# Editing an antibody against glycine cleavage system H protein

The target, glycine cleavage system H protein from Paenibacillaceae: MEIVQEYKYSEGHIWVRIDGNRATIGLTDFAQEEFGIIVFIELPEVGEKLTAGEPLGSMESVKTVTELYAPLSGQVLDINRELGSNPGLINMSPYHKGWILTMALEDPSELDGLWDAARYEQTYAHE

The starting antibody Fv: VH: QVQLKESGPGILQPSQTLSLTCSFSGFSDELRKSGFSWIRQPSGKGLEWLAHIGYRGRELYNPSLKSRLKISKDTSNNQVFLKITSVDTADTATYYCVQTPKSYWGQGTSVTVSS VL: DIVLTQSPGSLAVSLGQRATISCRASESLQILGYILLHWYQQKPGQPPKLLIYRGSERESGIPDRFSGSGSRTDFTLTINPVEADDVATYYCQQILKVPYTFGAGTKLEIK

A model of the two together, with the target as the first chain:
């Protein structure tokens, strides 16, 4: 399991890099490996409001479709436009080229609900 | 079991809009999260992927045909639709609706564009 | 667009023998060891049926005599032994990049 120590993590397998009042998010290495190669992804639009714990989009592999859940509430600032034609970037480079979106934080107190890398790794490495 | 059935006009003339409907049934929890694709096959020829609509309704199109295609769905009535504008004889084919990821195919509906 | 070239266009095989069908891609279909290529069987008057997904994995209910192999750009569907029920056209499809293209097909006939 590859992990980035300085990122925060949701129970829904979303990594979060926090830059002041903004965040960048994507899918963890563990989750992309468990899900398989992504062939189609549905992302929100720039300007859309996300609510923590609610679906932000979905992804499809050759076997299943699953929803992606927002780790934080706020407004979408940018999306990774390469994922429309090449969603496998998430599998190849989950923490870098496979980033999903950036957002402006609406409620900084929600950061307290995110896990650090140790907690995330402990929860899923033993299962 | 999951069943998909395509329906369409059978025959239409060049420049008209082709409208296709895919009706599906056989619900299960596993199938609530599905995508749908349209694929066509001219008689005696190969298969051409046209469009996909995801679980949350985002659309994906074959770039060579994108300006003429519109995929949509009505989840309340278990239907998926495809429109192709400005048809010509090259659009003559059997059209298939495919549920993904499980790869359930309908029986297909034959469409002839004749002058 | 990724081009898939199938060969041969048709073949005739005696019952009990091996049939080998080739699919060559214009660029690699391999990501992280995964093969993004499917094989379909289409019998006359029927829609295509998924046989093999991800290059080598048999779909549920597909007998062991169907197998897929290959890597990167060169892929093979093998039917061994061939049975009368196998008369069909076989297609490969790539699912790496939009548009998700198919090969032109290979007709299998019993000799």
């Amino acid at each position: 399991m590859e992990i980035v120590q300085e990122y925060k993590y949701s129970e829904g397998h979303i990594w979060v890099r926090i830059d002041g009042n903004r965040a960048t998010i994507g899918l963890t290495d563990f989750a992309q490996e468990e899900f398989g190669i992504i062939v189609f992804i549905e992302l929100p639009e720039v300007g859309e409001k996300l609510t923590a714990g609610e679906p932000l989009g979905s992804m499809e592999s050759v076997k299943t479709v699953t929803e992606l859940y927002a780790p934080l509430s706020g407004q979408v600032l940018d999306i990774n436009r390469e994922l429309g034609s090449n969603p496998g970037l998430i599998n190849m480079s989950p923490y870098h080229k496979g980033w999903i979106l950036t957002m402006a934080l609406e409620d900084p107190s929600e950061l307290d609900g995110l896990w650090d890398a140790a907690r995330y790794e402990q929860t899923y490495a033993h299962e | 079991q999951v069943q998909l059935k395509e329906s369409g006009p059978g025959i239409l003339q060049p420049s008209q809009t082709l409208s296709l409907t895919c009706s599906f049934s056989g619900f299960s929890d596993e199938l609530r999260k599905s995508g749908f694709s349209w694929i066509r096959q001219p008689s005696g020829k190969g298969l051409e992927w046209l469009a996909h609509i995801g679980y949350r309704g985002r659309e994906l199109y074959n770039p060579s045909l994108k300006s003429r295609l519109k995929i949509s769905k009505d989840t309340s009535n278990n239907q998926v639709f495809l429109k192709i504008t400005s048809v010509d004889t090259a659009d003559t084919a059997t059209y298939y609706c495919v549920q993904t990821p499980k790869s359930y195919w309908g029986q297909g509906t034959s469409v002839t564009v004749s002058s | 667009d990724i081009v898939l070239t199938q060969s041969p266009g048709s073949l005739a095989v005696s019952l009990g023998q091996r049939a080998t069908i080739s699919c060559r891609a214009s660029e690699s279909l391999q990501i992280l060891g995964y093969i993004l290529l499917h094989w379909y069987q289409q019998k006359p008057g029927q829609p295509p049926k998924l046989l093999i997904y991800r290059g080598s994995e048999r779909e549920s209910g597909i007998p062991d005599r169907f197998s897929g192999s290959g890597s990167r750009t060169d892929f093979t569907l093998t039917i061994n032994p061939v049975e009368a029920d196998d008369v069909a056209t076989y297609y490969c499809q790539q699912i790496l990049k939009v548009p998700y293209t198919f090969g032109a097909g290979t007709k299998l006939e019993i000799k």

Binder residues are marked VH or VL and numbered sequentially along each chain; unmarked residues belong to the target. The site combined hydrophobic side chains (I37, F40, M92), glutamates (E42, E45, E60, E67) and a loop bearing V62 and K63. Initially, VH CDR-H2 lay against F40 and E42, CDR-H3 against the loop, and VL CDR-L1 against I37 and M92.

Every structure and binding effect described here was computed, not measured.

## 1. VH positions 35 and 55

With G to K at VH position 35 and Y to W at VH position 55, the modelled complex seemed far more loosely bound. VH G35, in CDR-H1, had grazed E60, while VH Y55, in CDR-H2, had made a backbone hydrogen bond to E42 and rested on V65 and E67. The variant could not be placed reliably on the target. Crowding was plausible, but neither edit could be singled out, and both were dropped.

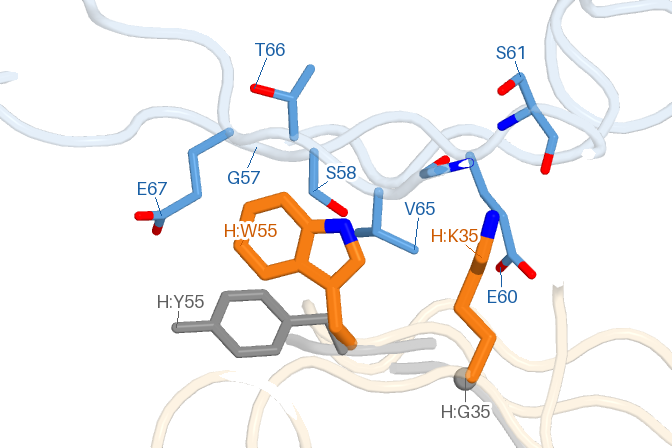
VH G35K and Y55W are overlaid on the earlier pose near E60, V65 and E67, with old side chains gray, new ones orange and target residues blue. The close-ups each come from a single predicted structure, whose polar contacts are dashed; the text follows the consensus of the predictions, so the two can differ.

## 2. VH position 58

The complex bearing R to K at VH position 58 was predicted to be about as tight as with the working design. In CDR-H2, lysine kept the salt bridge with E45 and the backbone hydrogen bond to E42, but lost arginine's bond to the L43 backbone. Either positive side chain apparently suited this acidic patch. Arginine stayed.

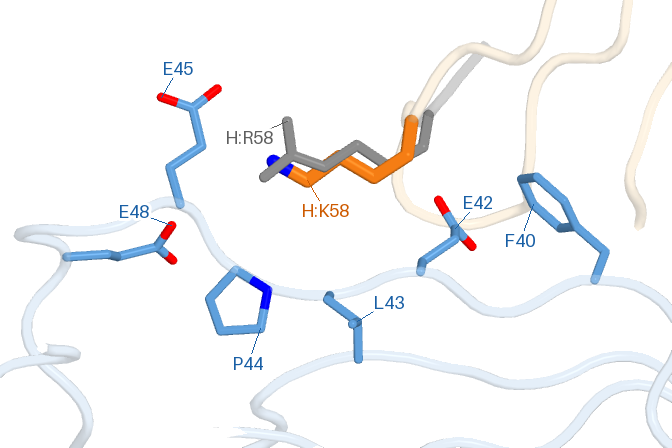
VH R58K is shown with E42, L43 and E45.

## 3. VH position 101 and VL position 31

Together, P to V at VH position 101 and I to M at VL position 31 were computed to be favorable for binding. In CDR-H3, valine kept proline's contacts with K63 and T64 but left V62. In CDR-L1, methionine kept I37 but left M92. Elsewhere, VH K33 replaced VH R56 as the salt-bridge partner of E67, and VH R58 reached F40 and I41. The local contacts did not explain the gain, and neither edit was isolated. Both entered the working design.

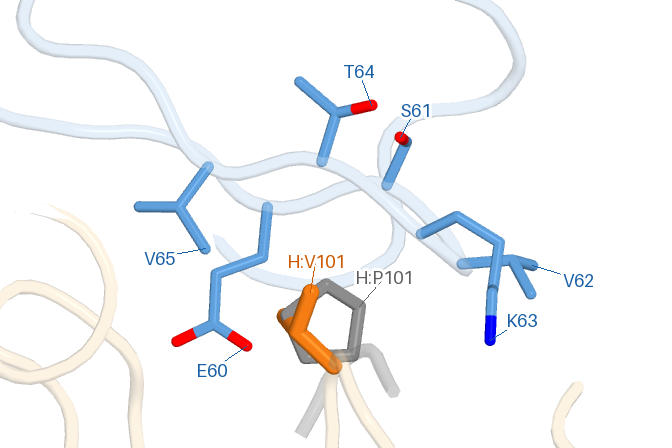
VH P101V is shown beside V62, K63 and T64.

## 4. VL position 59

The variant with E to R at VL position 59 was expected to lose much affinity. This CDR-L2 glutamate had formed a salt bridge with K63. Arginine made no lasting target contact, and VL R54 now also lay close to K63. Replacing an opposite charge with a like one probably made the region repel that lysine. Glutamate stayed.

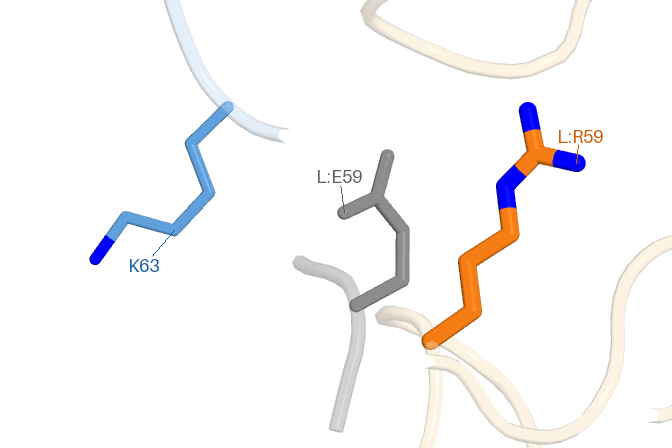
VL E59R is shown with K63.

## 5. VH position 60

L to F at VH position 60 was predicted to leave the antibody better able to bind. Leucine in CDR-H2 had touched F40, whereas phenylalanine reached both F40 and E42. Framework residue VH W49 also met F40, VH T100 hydrogen-bonded to E60, and VH R56 regained E67, although VH R58 lost some contacts. The broader ring probably completed an aromatic cluster around F40. The edit was carried forward.

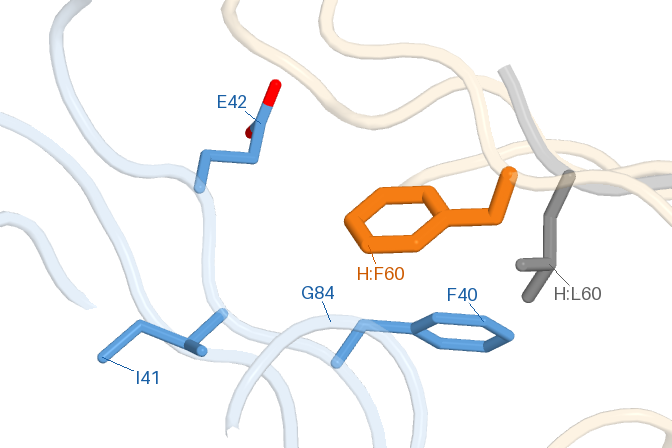
VH L60F is shown beside F40 and E42.

## 6. VH positions 54 and 58

G to H at VH position 54 with R to D at VH position 58 brought a large predicted impairment. Glycine had only brushed E42; histidine pressed against E42, S58 and E60 and hydrogen-bonded to S58. Aspartate kept arginine's hydrogen bonds but put negative charge beside E42. VH Y55 lost its backbone bond to E42, and VH R56 its salt bridge with E67. Repulsion, distortion of CDR-H2, or both may have been responsible. Neither edit was kept.

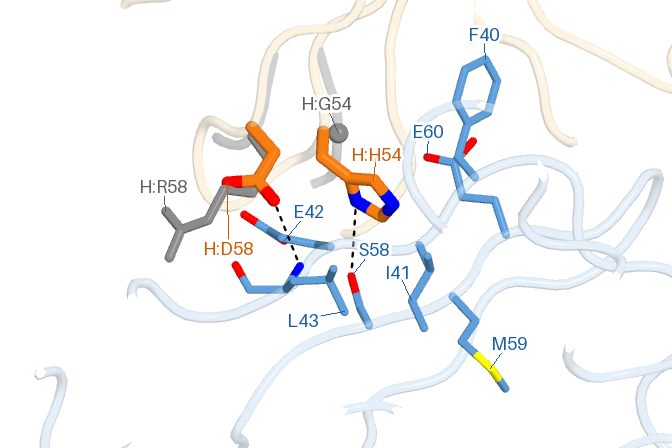
VH G54H and R58D are shown with E42, S58 and E60.

## 7. VH position 60 and VL position 38

With F to L at VH position 60 and H to S at VL position 38, the modelled complex seemed more loosely bound. Leucine gave up E42, and the contacts of VH W49 with F40 and VH T100 with E60 disappeared. Serine in CDR-L1 lost histidine's contact with V62. Undoing candidate 5 probably contributed, leaving the cost of serine uncertain. Both edits were dropped.

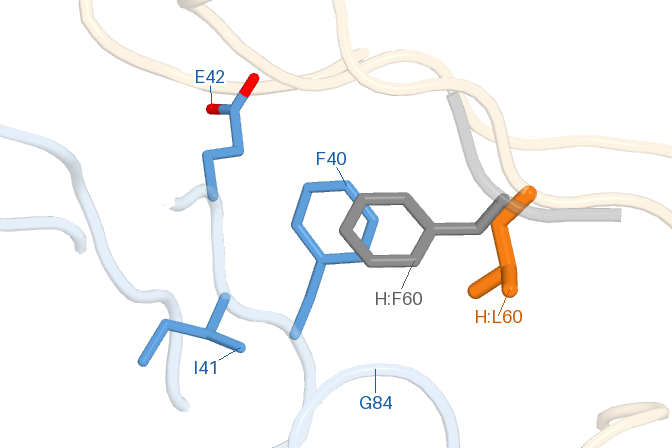
VH F60L is shown beside F40 and E42.

## 8. VL positions 31 and 100

The complex bearing M to I at VL position 31 and Y to Q at VL position 100 was predicted to be tighter than with the working design. The restored isoleucine touched I37, G88 and M92, as methionine by then did. In CDR-L3, glutamine kept F40 but lost tyrosine's packing and hydrogen bond with V39. VL V98 gained F40 and VH Y55 regained V65, while contacts with K63 fell away, including the VL E59 salt bridge. The slimmer glutamine may have let CDR-L3 settle against F40, but its effect was not isolated. Both edits were carried forward.

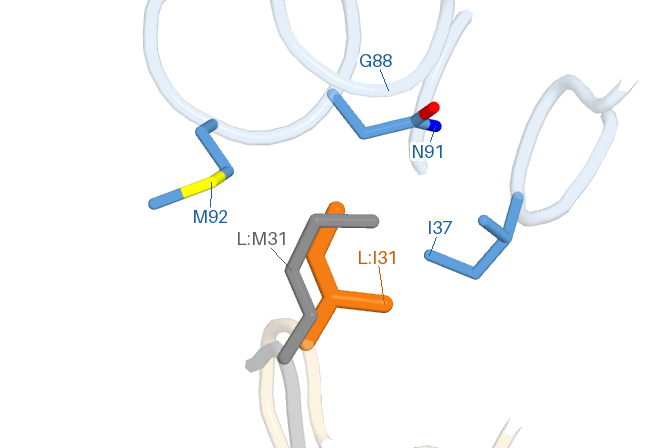
VL M31I is shown among I37, G88 and M92.

## 9. VH position 102 and VL position 34

K to E at VH position 102 with Y to E at VL position 34 was computed to be neutral for binding. The CDR-H3 lysine had held no stable contact, and its replacement only skimmed K63, without a salt bridge. The CDR-L1 glutamate touched I37 as tyrosine had, suggesting that this contact did not require a ring. The working design was unchanged.

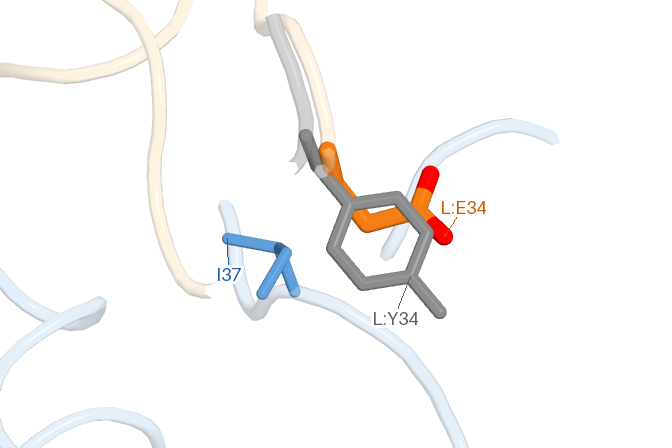
VL Y34E is shown beside I37.

## 10. VH position 58

The variant with R to K at VH position 58, now in the updated background, was expected to keep the working design's affinity. Arginine had bridged to E45 and E48. Lysine retained E45 and the backbone bond to E42, but lost E48 and L43. Those further contacts apparently added little. Arginine stayed.

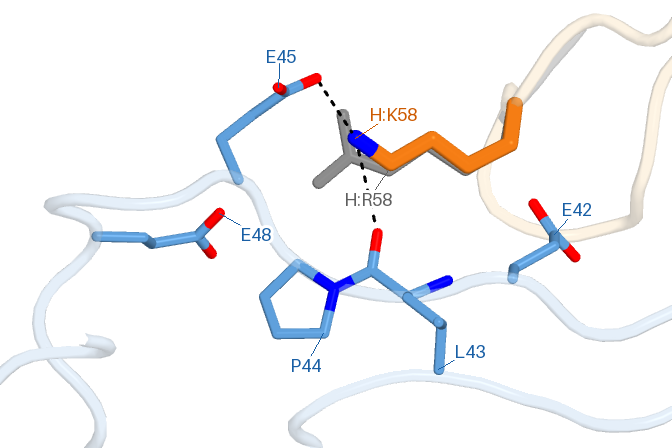
VH R58K is shown with E42, E45 and E48.

## 11. VH position 35

G to Y at VH position 35 was predicted to leave the antibody less able to bind. Where glycine had scarcely met E60, tyrosine touched F40, E42, M59, E60 and V65 and hydrogen-bonded to S58. The added contacts did not explain the decline. The ring may have crowded the interface or shielded the glutamates from water. Glycine stayed.

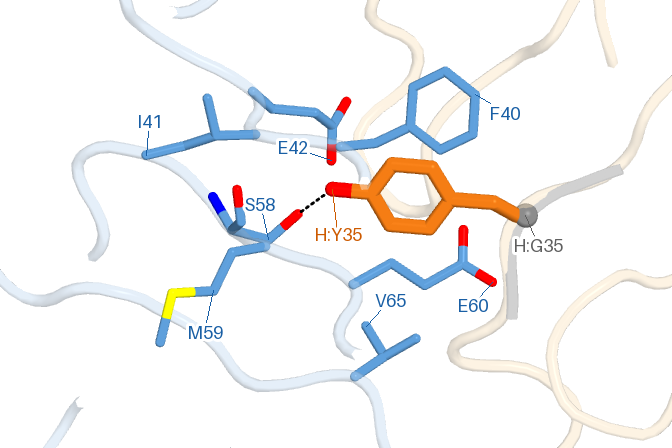
VH G35Y is shown among F40, S58, E60 and V65.

## 12. VH position 54 and VL position 54

G to S at VH position 54 with R to L at VL position 54 was a probable impairment in the prediction. Serine sat more closely against E42, and leucine in CDR-L2 kept arginine's contact with V62. VH K102 gained a backbone bond with V62, but VH Y55 lost V65 and, as in candidate 6, its backbone bond to E42. This hinted that CDR-H2 needed the glycine, although both candidates carried another edit. Neither change was kept.

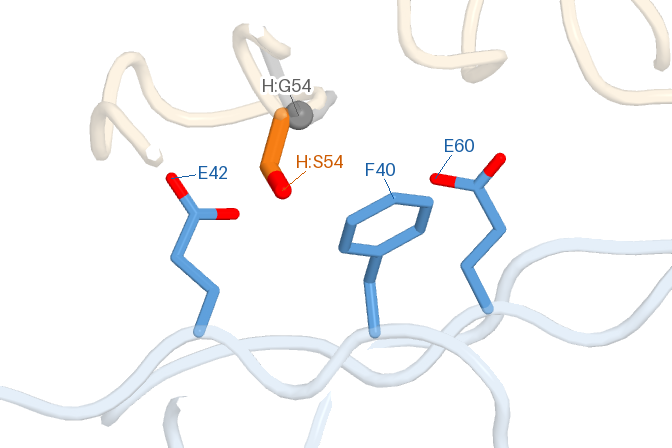
VH G54S is shown near F40, E42 and E60.

## 13. VH positions 57 and 58

With G to S at VH position 57 and R to K at VH position 58, the modelled complex seemed about as tightly bound. Serine preserved glycine's backbone hydrogen bond to E42, an interaction that needs no particular side chain. Lysine kept E42, L43 and E45 but lost E48. The working design was unchanged.

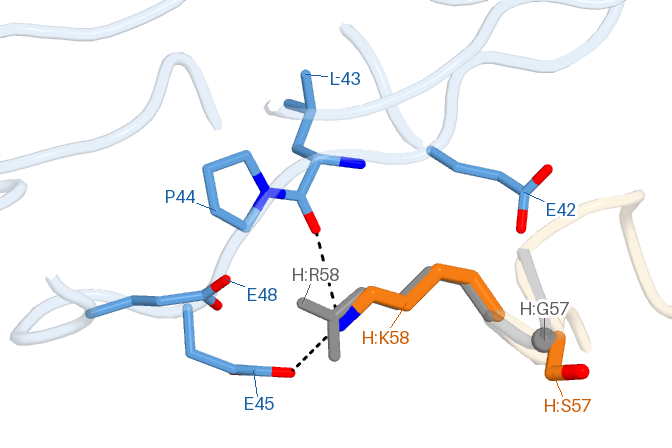
VH G57S and R58K are shown with E42, L43 and E45.

## 14. VL positions 54 and 95

The complex bearing R to Q at VL position 54 and I to Y at VL position 95 was predicted to be about as tight as with the working design. Glutamine largely withdrew from V62, while tyrosine in CDR-L3 rested on V39 as isoleucine had. VH Y55 lost V65 and VH F60 lost E42, with little apparent net cost. Neither edit was adopted.

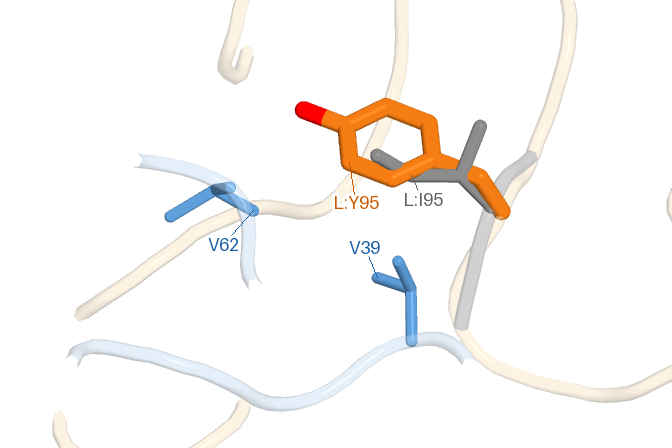
VL I95Y is shown with V39 and V62.

## What the target wanted

The best design overall was candidate 8: VH: QVQLKESGPGILQPSQTLSLTCSFSGFSDELRKSGFSWIRQPSGKGLEWLAHIGYRGREFYNPSLKSRLKISKDTSNNQVFLKITSVDTADTATYYCVQTVKSYWGQGTSVTVSS VL: DIVLTQSPGSLAVSLGQRATISCRASESLQILGYILLHWYQQKPGQPPKLLIYRGSERESGIPDRFSGSGSRTDFTLTINPVEADDVATYYCQQILKVPQTFGAGTKLEIK

It differed from the start by L to F at VH position 60, P to V at VH position 101 and Y to Q at VL position 100. Its predicted binding was far better, and its interface was modelled with confidence.

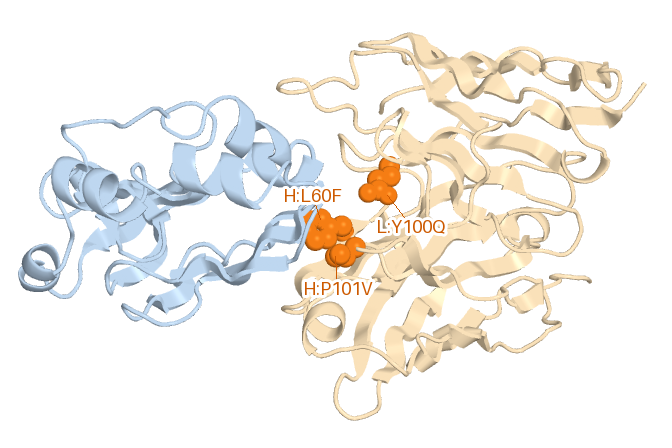
The final complex is shown with the target pale blue, the binder pale orange and side chains differing from the start as orange spheres.

The predictions favored enclosing F40 with VH W49, H52 and F60 and VL V98 and Q100. Phenylalanine at VH 60 had the clearest individual support, whereas VH V101 and VL Q100 were each introduced alongside another edit. Hydrophobic CDR-L1 side chains covered I37, N91 and M92.

On the acidic side, the favored design bound E42 through the backbone of VH 55 to 58 and E60 through hydrogen bonds from VH H52 and T100. It paired VH R56 with E67, and either arginine or lysine at VH 58 suited E45.

The predictions argued against bulk at VH 35 and positive charge at VL 59, near K63. Less certainly, because the edits came in pairs, they also disfavored replacing VH G54 or putting an acid at VH 58.